Interviewer: The target is a type II CAAX prenyl endopeptidase of the Rce1 family, from Paracoccaceae: MGWYLARGLGTVLLVPLVEELFFRDYLEGKLRLGQGRAWAVAAALVSASAFAALHDRWAEALVAGLVFSWVCRRRGRIGDAVLAHAVANAVVYGVAVTTGNLQII

The starting design is a 90-residue minibinder: PSVAAQHRTLTIHLSVLADHAERELDRNGRAARRLLRLVRVLEPLVDAWFVLQVIAILRELADLIRHGGHGHHDPEFRRRVRRVLRRLFA

Where does it sit?

Designer: All structures and binding effects here are computed predictions, not laboratory measurements. The site is mostly helical and hydrophobic. Binder helix 1 lies against the target's Val18, Leu21, Phe22, Phe23 and Tyr26. Helix 2 runs along target Leu21, Leu17 and Leu14 toward Arg7 and Trp3, while helix 3 brings the binder's Arg87 near the like charge of target Arg7.

Interviewer: Each mutant is compared with the incumbent, the best design so far. What does W49N do?

Designer: It is predicted to be strongly deleterious. Trp49, in binder helix 2, covers target Gly10, Leu14 and Val15 and hydrogen-bonds to the Arg7 backbone. With asparagine, the binder has no reliable placement, probably because a small polar group cannot replace that broad ring.

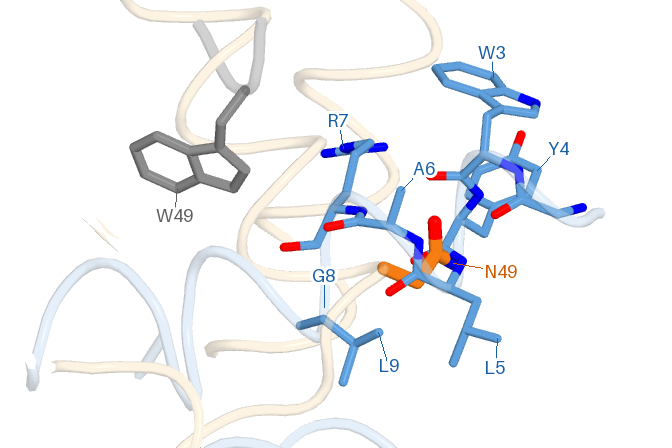
W49N overlaid on the incumbent's pose near target Ala6 and Arg7, with the old side chain gray, the new one orange and target residues blue. Only one of the repeated predictions is pictured each time, with dashes for its possible hydrogen bonds; the text goes by what most predictions agree on, which may be fewer bonds.

Interviewer: And L35R?

Designer: Predicted affinity is higher. Leu35 in helix 2 has no stable partner, whereas arginine reaches target Asp25 and forms a salt bridge beside the hydrophobic patch. This mutant becomes the incumbent.

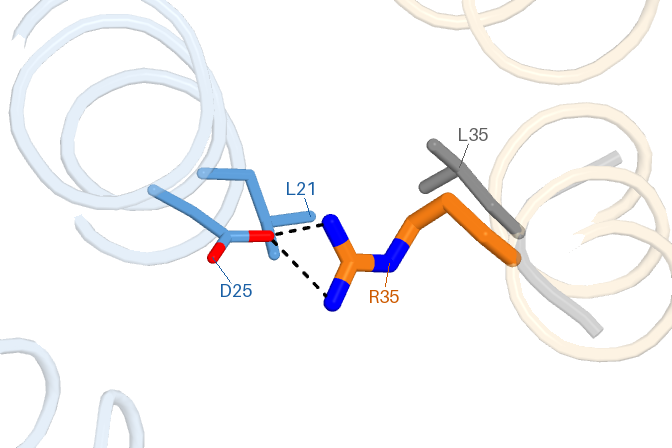
L35R with target Leu21 and Asp25.

Interviewer: What about V3A, T9H and H13L together?

Designer: The modelled interaction gets stronger, and all three helix 1 substitutions are kept. Binder His13 lies against target Phe22 and Phe23; leucine instead meets Val18, Glu19 and Phe22. Binder Thr9 only grazes target Leu54, but histidine hydrogen-bonds to Glu19. Ala3 brushes target Arg7, where valine had no lasting contact. Elsewhere, the binder's Pro1 backbone bonds to Arg7, its Trp49 bonds to the target's Ala6 backbone, and its Ile55 leaves Trp3. Both packing and hydrogen bonding may help, but no substitution can take sole credit.

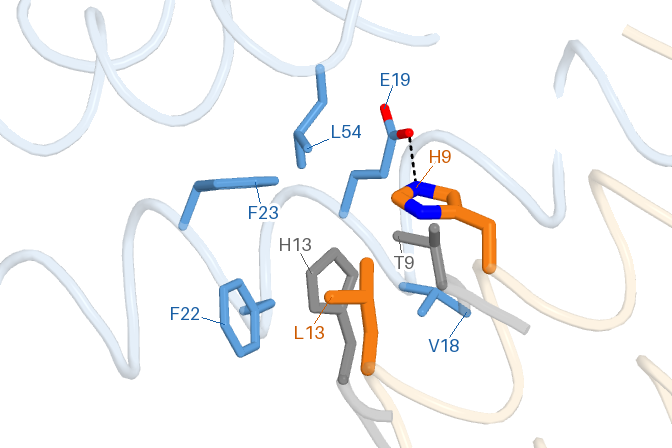
H13L and T9H with target Val18, Glu19, Phe22, Phe23 and Leu54.

Interviewer: How do L13E, L42F and R87M fare?

Designer: Predicted affinity is much lower. Binder Glu13 puts a negative charge beside target Glu19, which loses its bond to His9. Met87 keeps arginine's contact with target Trp3 but lacks its hydrogen bond to Tyr4. Phe42 extends beyond target Leu17 to Leu14, Val18 and Leu21, yet repulsion and lost bonds plausibly outweigh that packing.

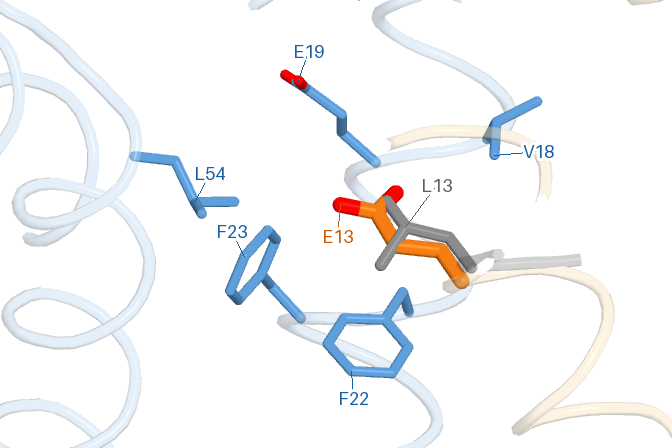
L13E with target Val18, Glu19 and Phe22.

Interviewer: And L38M with R87Q?

Designer: The pair is computed to be unfavorable. Methionine in helix 2 touches target Leu21 as leucine does, and binder Arg35 gains contact with Tyr26. Gln87 stays on target Trp3 without the Tyr4 hydrogen bond. That loss may matter, though methionine's fit could too.

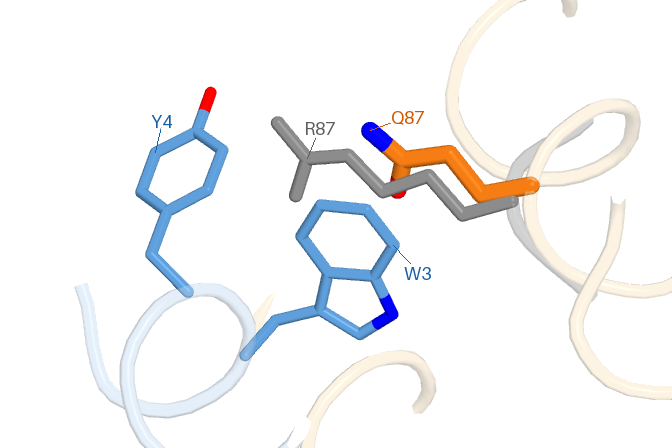
R87Q with target Trp3 and Tyr4.

Interviewer: What happens with L38R, W49N and R59L?

Designer: The modelled interaction gets far weaker, and no dependable pose emerges. Binder Arg59 has no regular partner, but Leu38 covers target Leu21, and Trp49 spans target residues from Ala6 to Val15. Since W49N alone was damaging earlier, it might be enough here.

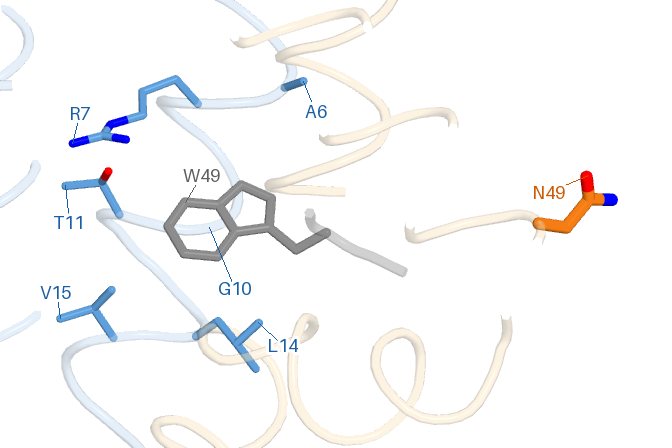
W49N overlaid on the incumbent's pose, with target Ala6, Arg7, Gly10, Leu14 and Val15.

Interviewer: What of V16F, A56F and R87L?

Designer: Together they are predicted to be deleterious. Binder Phe16 meets the same target Phe22 and Tyr26 as valine, and Phe56 spreads from target Trp3 to Gly2 and Ala6. Leu87 retains Trp3 but cannot hydrogen-bond to Tyr4. Wider contact evidently does not guarantee a better design.

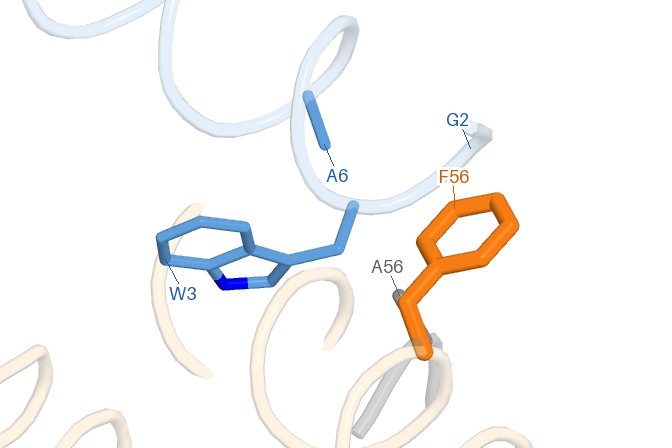
A56F with target Gly2, Trp3 and Ala6.

Interviewer: And A32S?

Designer: It is predicted to be neutral. Neither alanine nor serine at this helix 2 position consistently touches the target, and the incumbent stays.

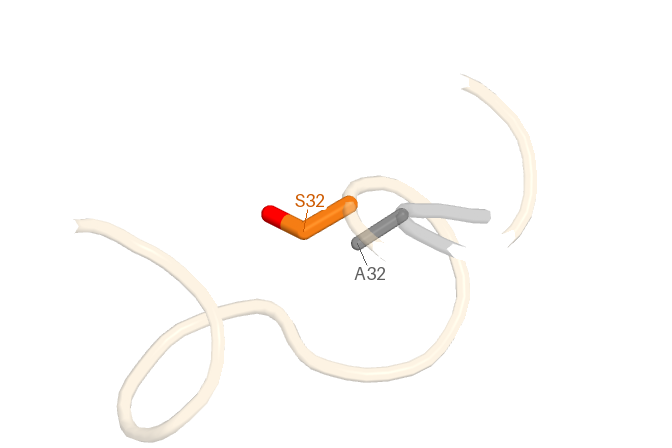
A32S, with no target residue near enough to draw.

Interviewer: What does L38R do alone?

Designer: It is computed to be highly unfavorable. Binder Leu38 rests on target Leu21, and with arginine the binder cannot be placed with confidence. The likely cost is burying a charge against a hydrocarbon surface, whereas arginine at nearby position 35 finds an acidic partner.

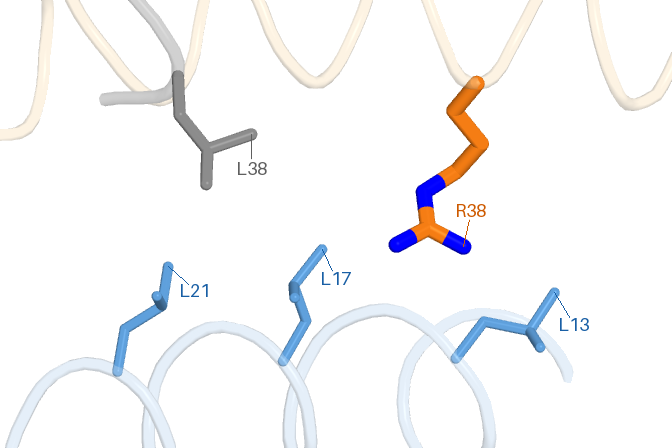
L38R overlaid on the incumbent's pose, with target Leu13, Leu17 and Leu21.

Interviewer: How about L13N with L17H?

Designer: Predicted affinity is far lower. In helix 1, Leu13 covers target Val18, Glu19 and Phe22, while Leu17 covers target Leu21, Phe22 and Tyr26. The polar replacements leave the pose uncertain, suggesting that at least one of these positions needs a hydrophobic side chain.

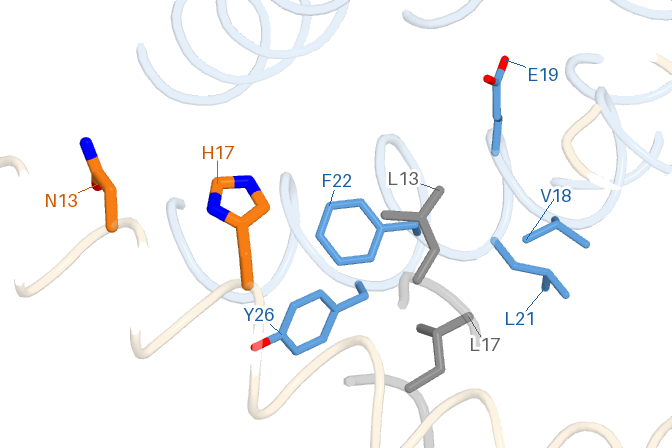
L17H and L13N overlaid on the incumbent's pose, with target Val18, Glu19, Leu21, Phe22 and Tyr26.

Interviewer: And W49N alone, on the present incumbent?

Designer: Again the modelled interaction gets much weaker. Without the indole that bonds to the target's Ala6 backbone and lies across Arg7, Gly10, Leu14 and Val15, no convincing pose appears. The contacts gained since the start apparently cannot compensate.

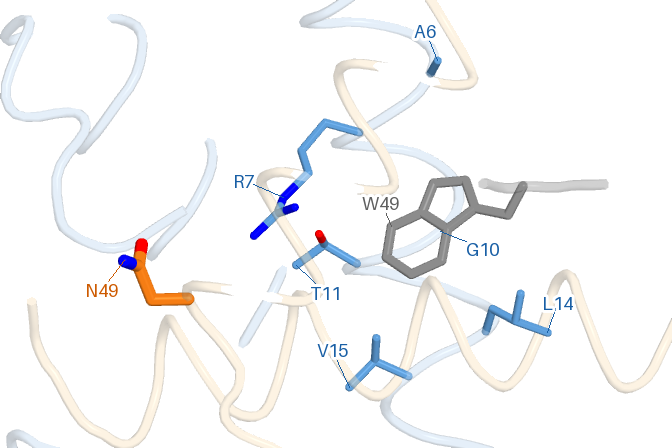
W49N superimposed on the incumbent's pose, beside target Ala6, Arg7, Gly10 and Leu14.

Interviewer: What about L17S and Q53S?

Designer: This mutant is predicted to be severely deleterious. Binder Ser17 still reaches target Leu21 but loses Phe22 and Tyr26. In helix 2, Gln53 hydrogen-bonds to target Trp3 and leans on it and Arg7, while serine merely skims Trp3 and Ala6. Binder Ala56 also shifts from Trp3 to Gly2. Both serines seem too short for these surfaces.

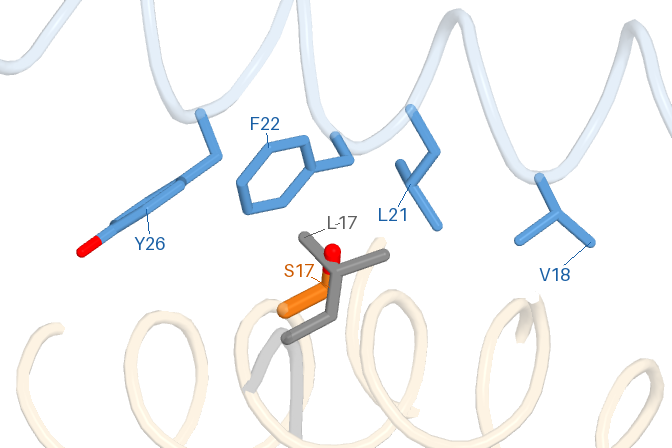
L17S with target Val18, Leu21, Phe22 and Tyr26.

Interviewer: And R35F with Q53A?

Designer: They are computed to be very unfavorable, with no trustworthy placement. Phenylalanine cannot form the salt bridge to target Asp25, and alanine cannot supply glutamine's hydrogen bond to target Trp3. Either loss, or both, could be responsible.

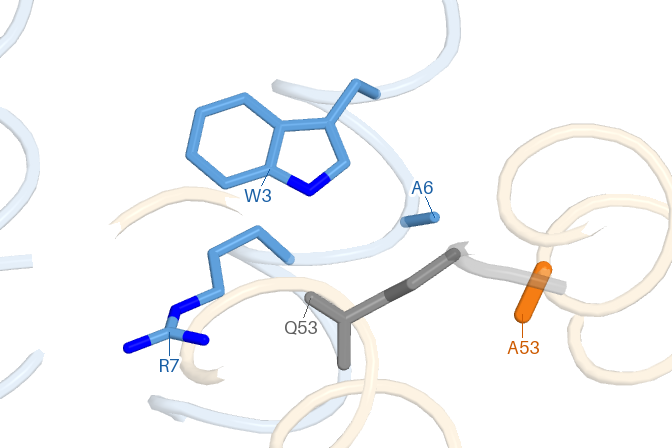
Q53A overlaid on the incumbent's pose, with target Trp3, Ala6 and Arg7.

Interviewer: How does H20I fare?

Designer: Predicted affinity is sharply lower. His20 in helix 1 sits against target Tyr26, and isoleucine leaves the complex poorly defined. A branched side chain may fit badly there, though that contact alone hardly explains so large an effect.

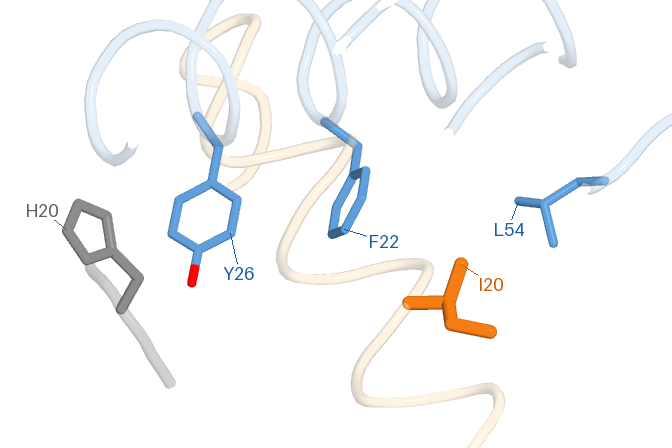
H20I overlaid on the incumbent's pose, with target Phe22, Tyr26 and Leu54.

Interviewer: What follows from L14Y and R87E?

Designer: The modelled interaction gets far weaker, and the pose is in doubt. The binder's Leu14 touches target Val18, where tyrosine may be too bulky. Glutamate reverses the charge of binder Arg87, the partner of target Trp3 and Tyr4. Their effects cannot be separated.

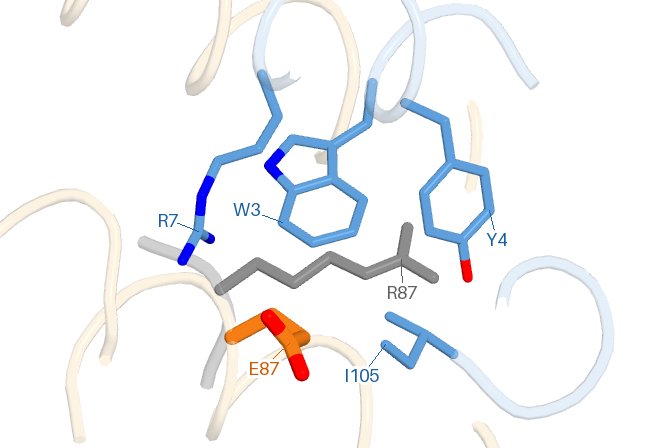
R87E with target Trp3, Tyr4, Arg7 and Ile105.

Interviewer: And E60I?

Designer: Predicted affinity is essentially unchanged. Glu60 in helix 2 has no persistent contact, and isoleucine only grazes target Trp3, so the substitution is not kept.

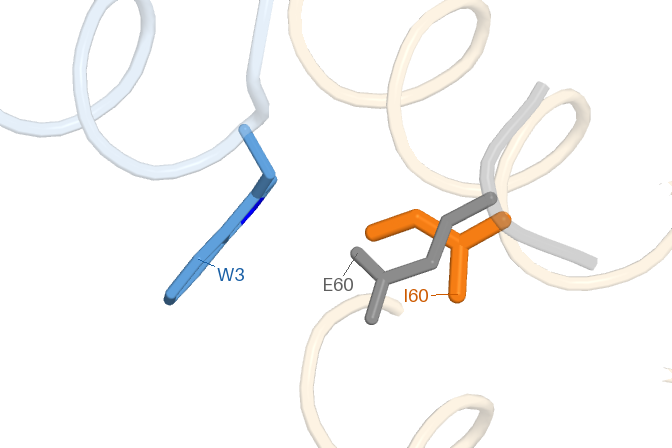
E60I with target Trp3.

Interviewer: What about Q6Y with H20F?

Designer: The combination is predicted to be strongly deleterious, leaving no clear pose. Gln6 in helix 1 lightly touches target Arg7 and Val15, where tyrosine might crowd. Phenylalanine preserves a ring at the position facing target Tyr26 but, like isoleucine, lacks histidine's polar nitrogens. That may matter, although Q6Y clouds the comparison.

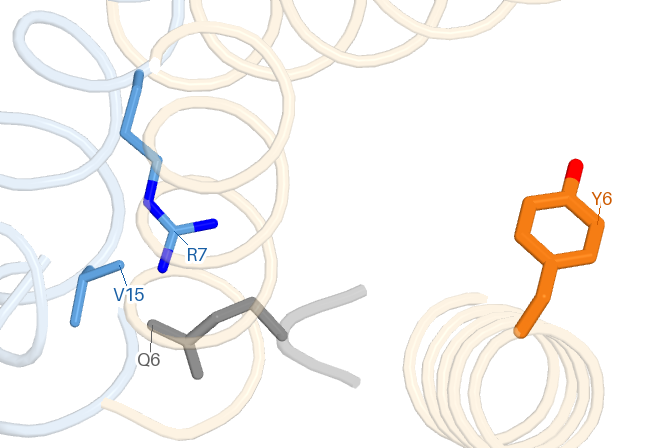
Q6Y overlaid on the incumbent's pose, with target Arg7 and Val15.

Interviewer: And L45Y?

Designer: It is computed to be highly unfavorable. Leu45 in helix 2 only brushes target Leu14 in the incumbent, yet tyrosine leaves the binder without a reliable position. So light a contact explains little; perhaps the larger, more polar side chain has no room.

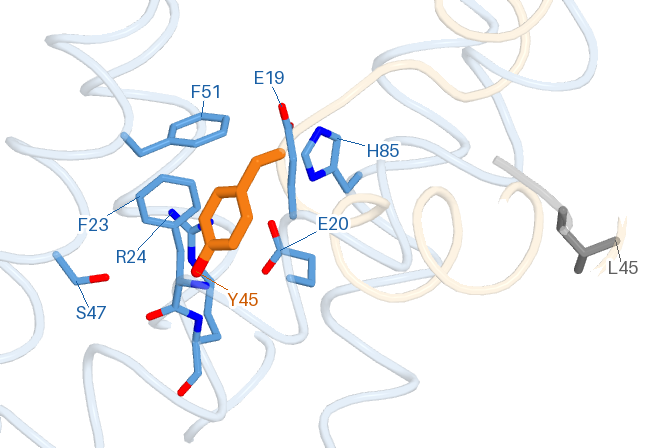
L45Y overlaid on the incumbent's pose, with target residues including Glu19, Glu20, Phe23 and Arg24.

Interviewer: How do A48R and F89H fare?

Designer: They are predicted to be beneficial, and this mutant becomes the incumbent. Neither position 48 in helix 2 nor position 89 in a loop holds a target contact, before or after. Binder Arg35 gains packing against target Tyr26, but the contacts do not show how either substitution helps.

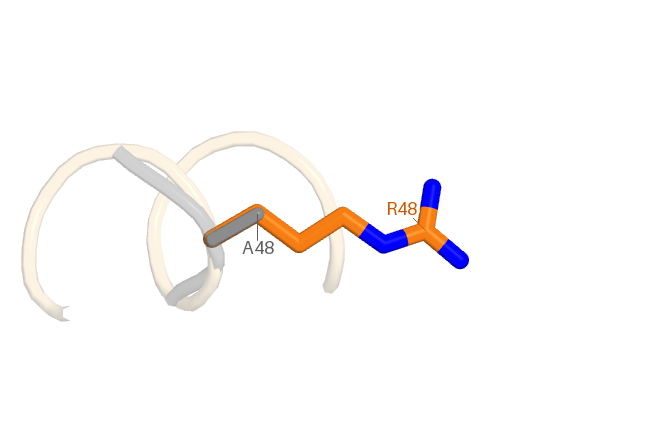
A48R, with no target residue near enough to draw.

Interviewer: Which design is best overall?

Designer: That one, carrying V3A, T9H, H13L, L35R, A48R and F89H. Its predicted affinity is far higher than the starting design's, and its interface is modelled with confidence. Its sequence is: PSAAAQHRHLTILLSVLADHAERELDRNGRAARRRLRLVRVLEPLVDRWFVLQVIAILRELADLIRHGGHGHHDPEFRRRVRRVLRRLHA

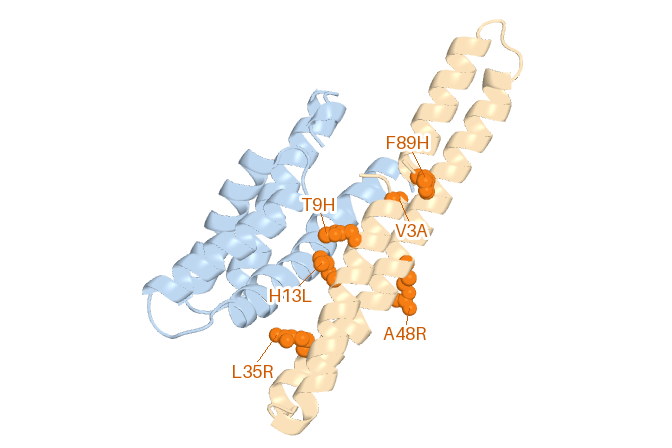
The whole final complex, with the target pale blue, the binder pale orange and side chains that differ from the start as orange spheres.

Interviewer: What does this target want from a binder?

Designer: The predictions favor a hydrophobic face with well-placed polar partners. On helix 1, leucines at 10, 13, 14 and 17, with Val16, cover the target's Val15, Val18, Leu21, Phe22 and Tyr26. On helix 2, Leu38, Leu42, Leu45 and Val46 follow target Leu21, Leu17 and Leu14, and Trp49 lays its ring over target Gly10. Single substitutions most directly support keeping binder Trp49, Leu38, Leu45 and His20, and placing Arg35 opposite target Asp25.

Hydrogen bonds from binder His9 to target Glu19, Arg87 to target Tyr4, and Gln53 to target Arg7 or Trp3 also look useful, though that evidence comes from combined substitutions. The predictions disfavor a small polar residue at 49, a positive charge at 38, tyrosine at 45 and isoleucine at 20. Less directly, they argue against an acid facing target Glu19, and against trading the binder's leucines at 13 and 17 for polar side chains.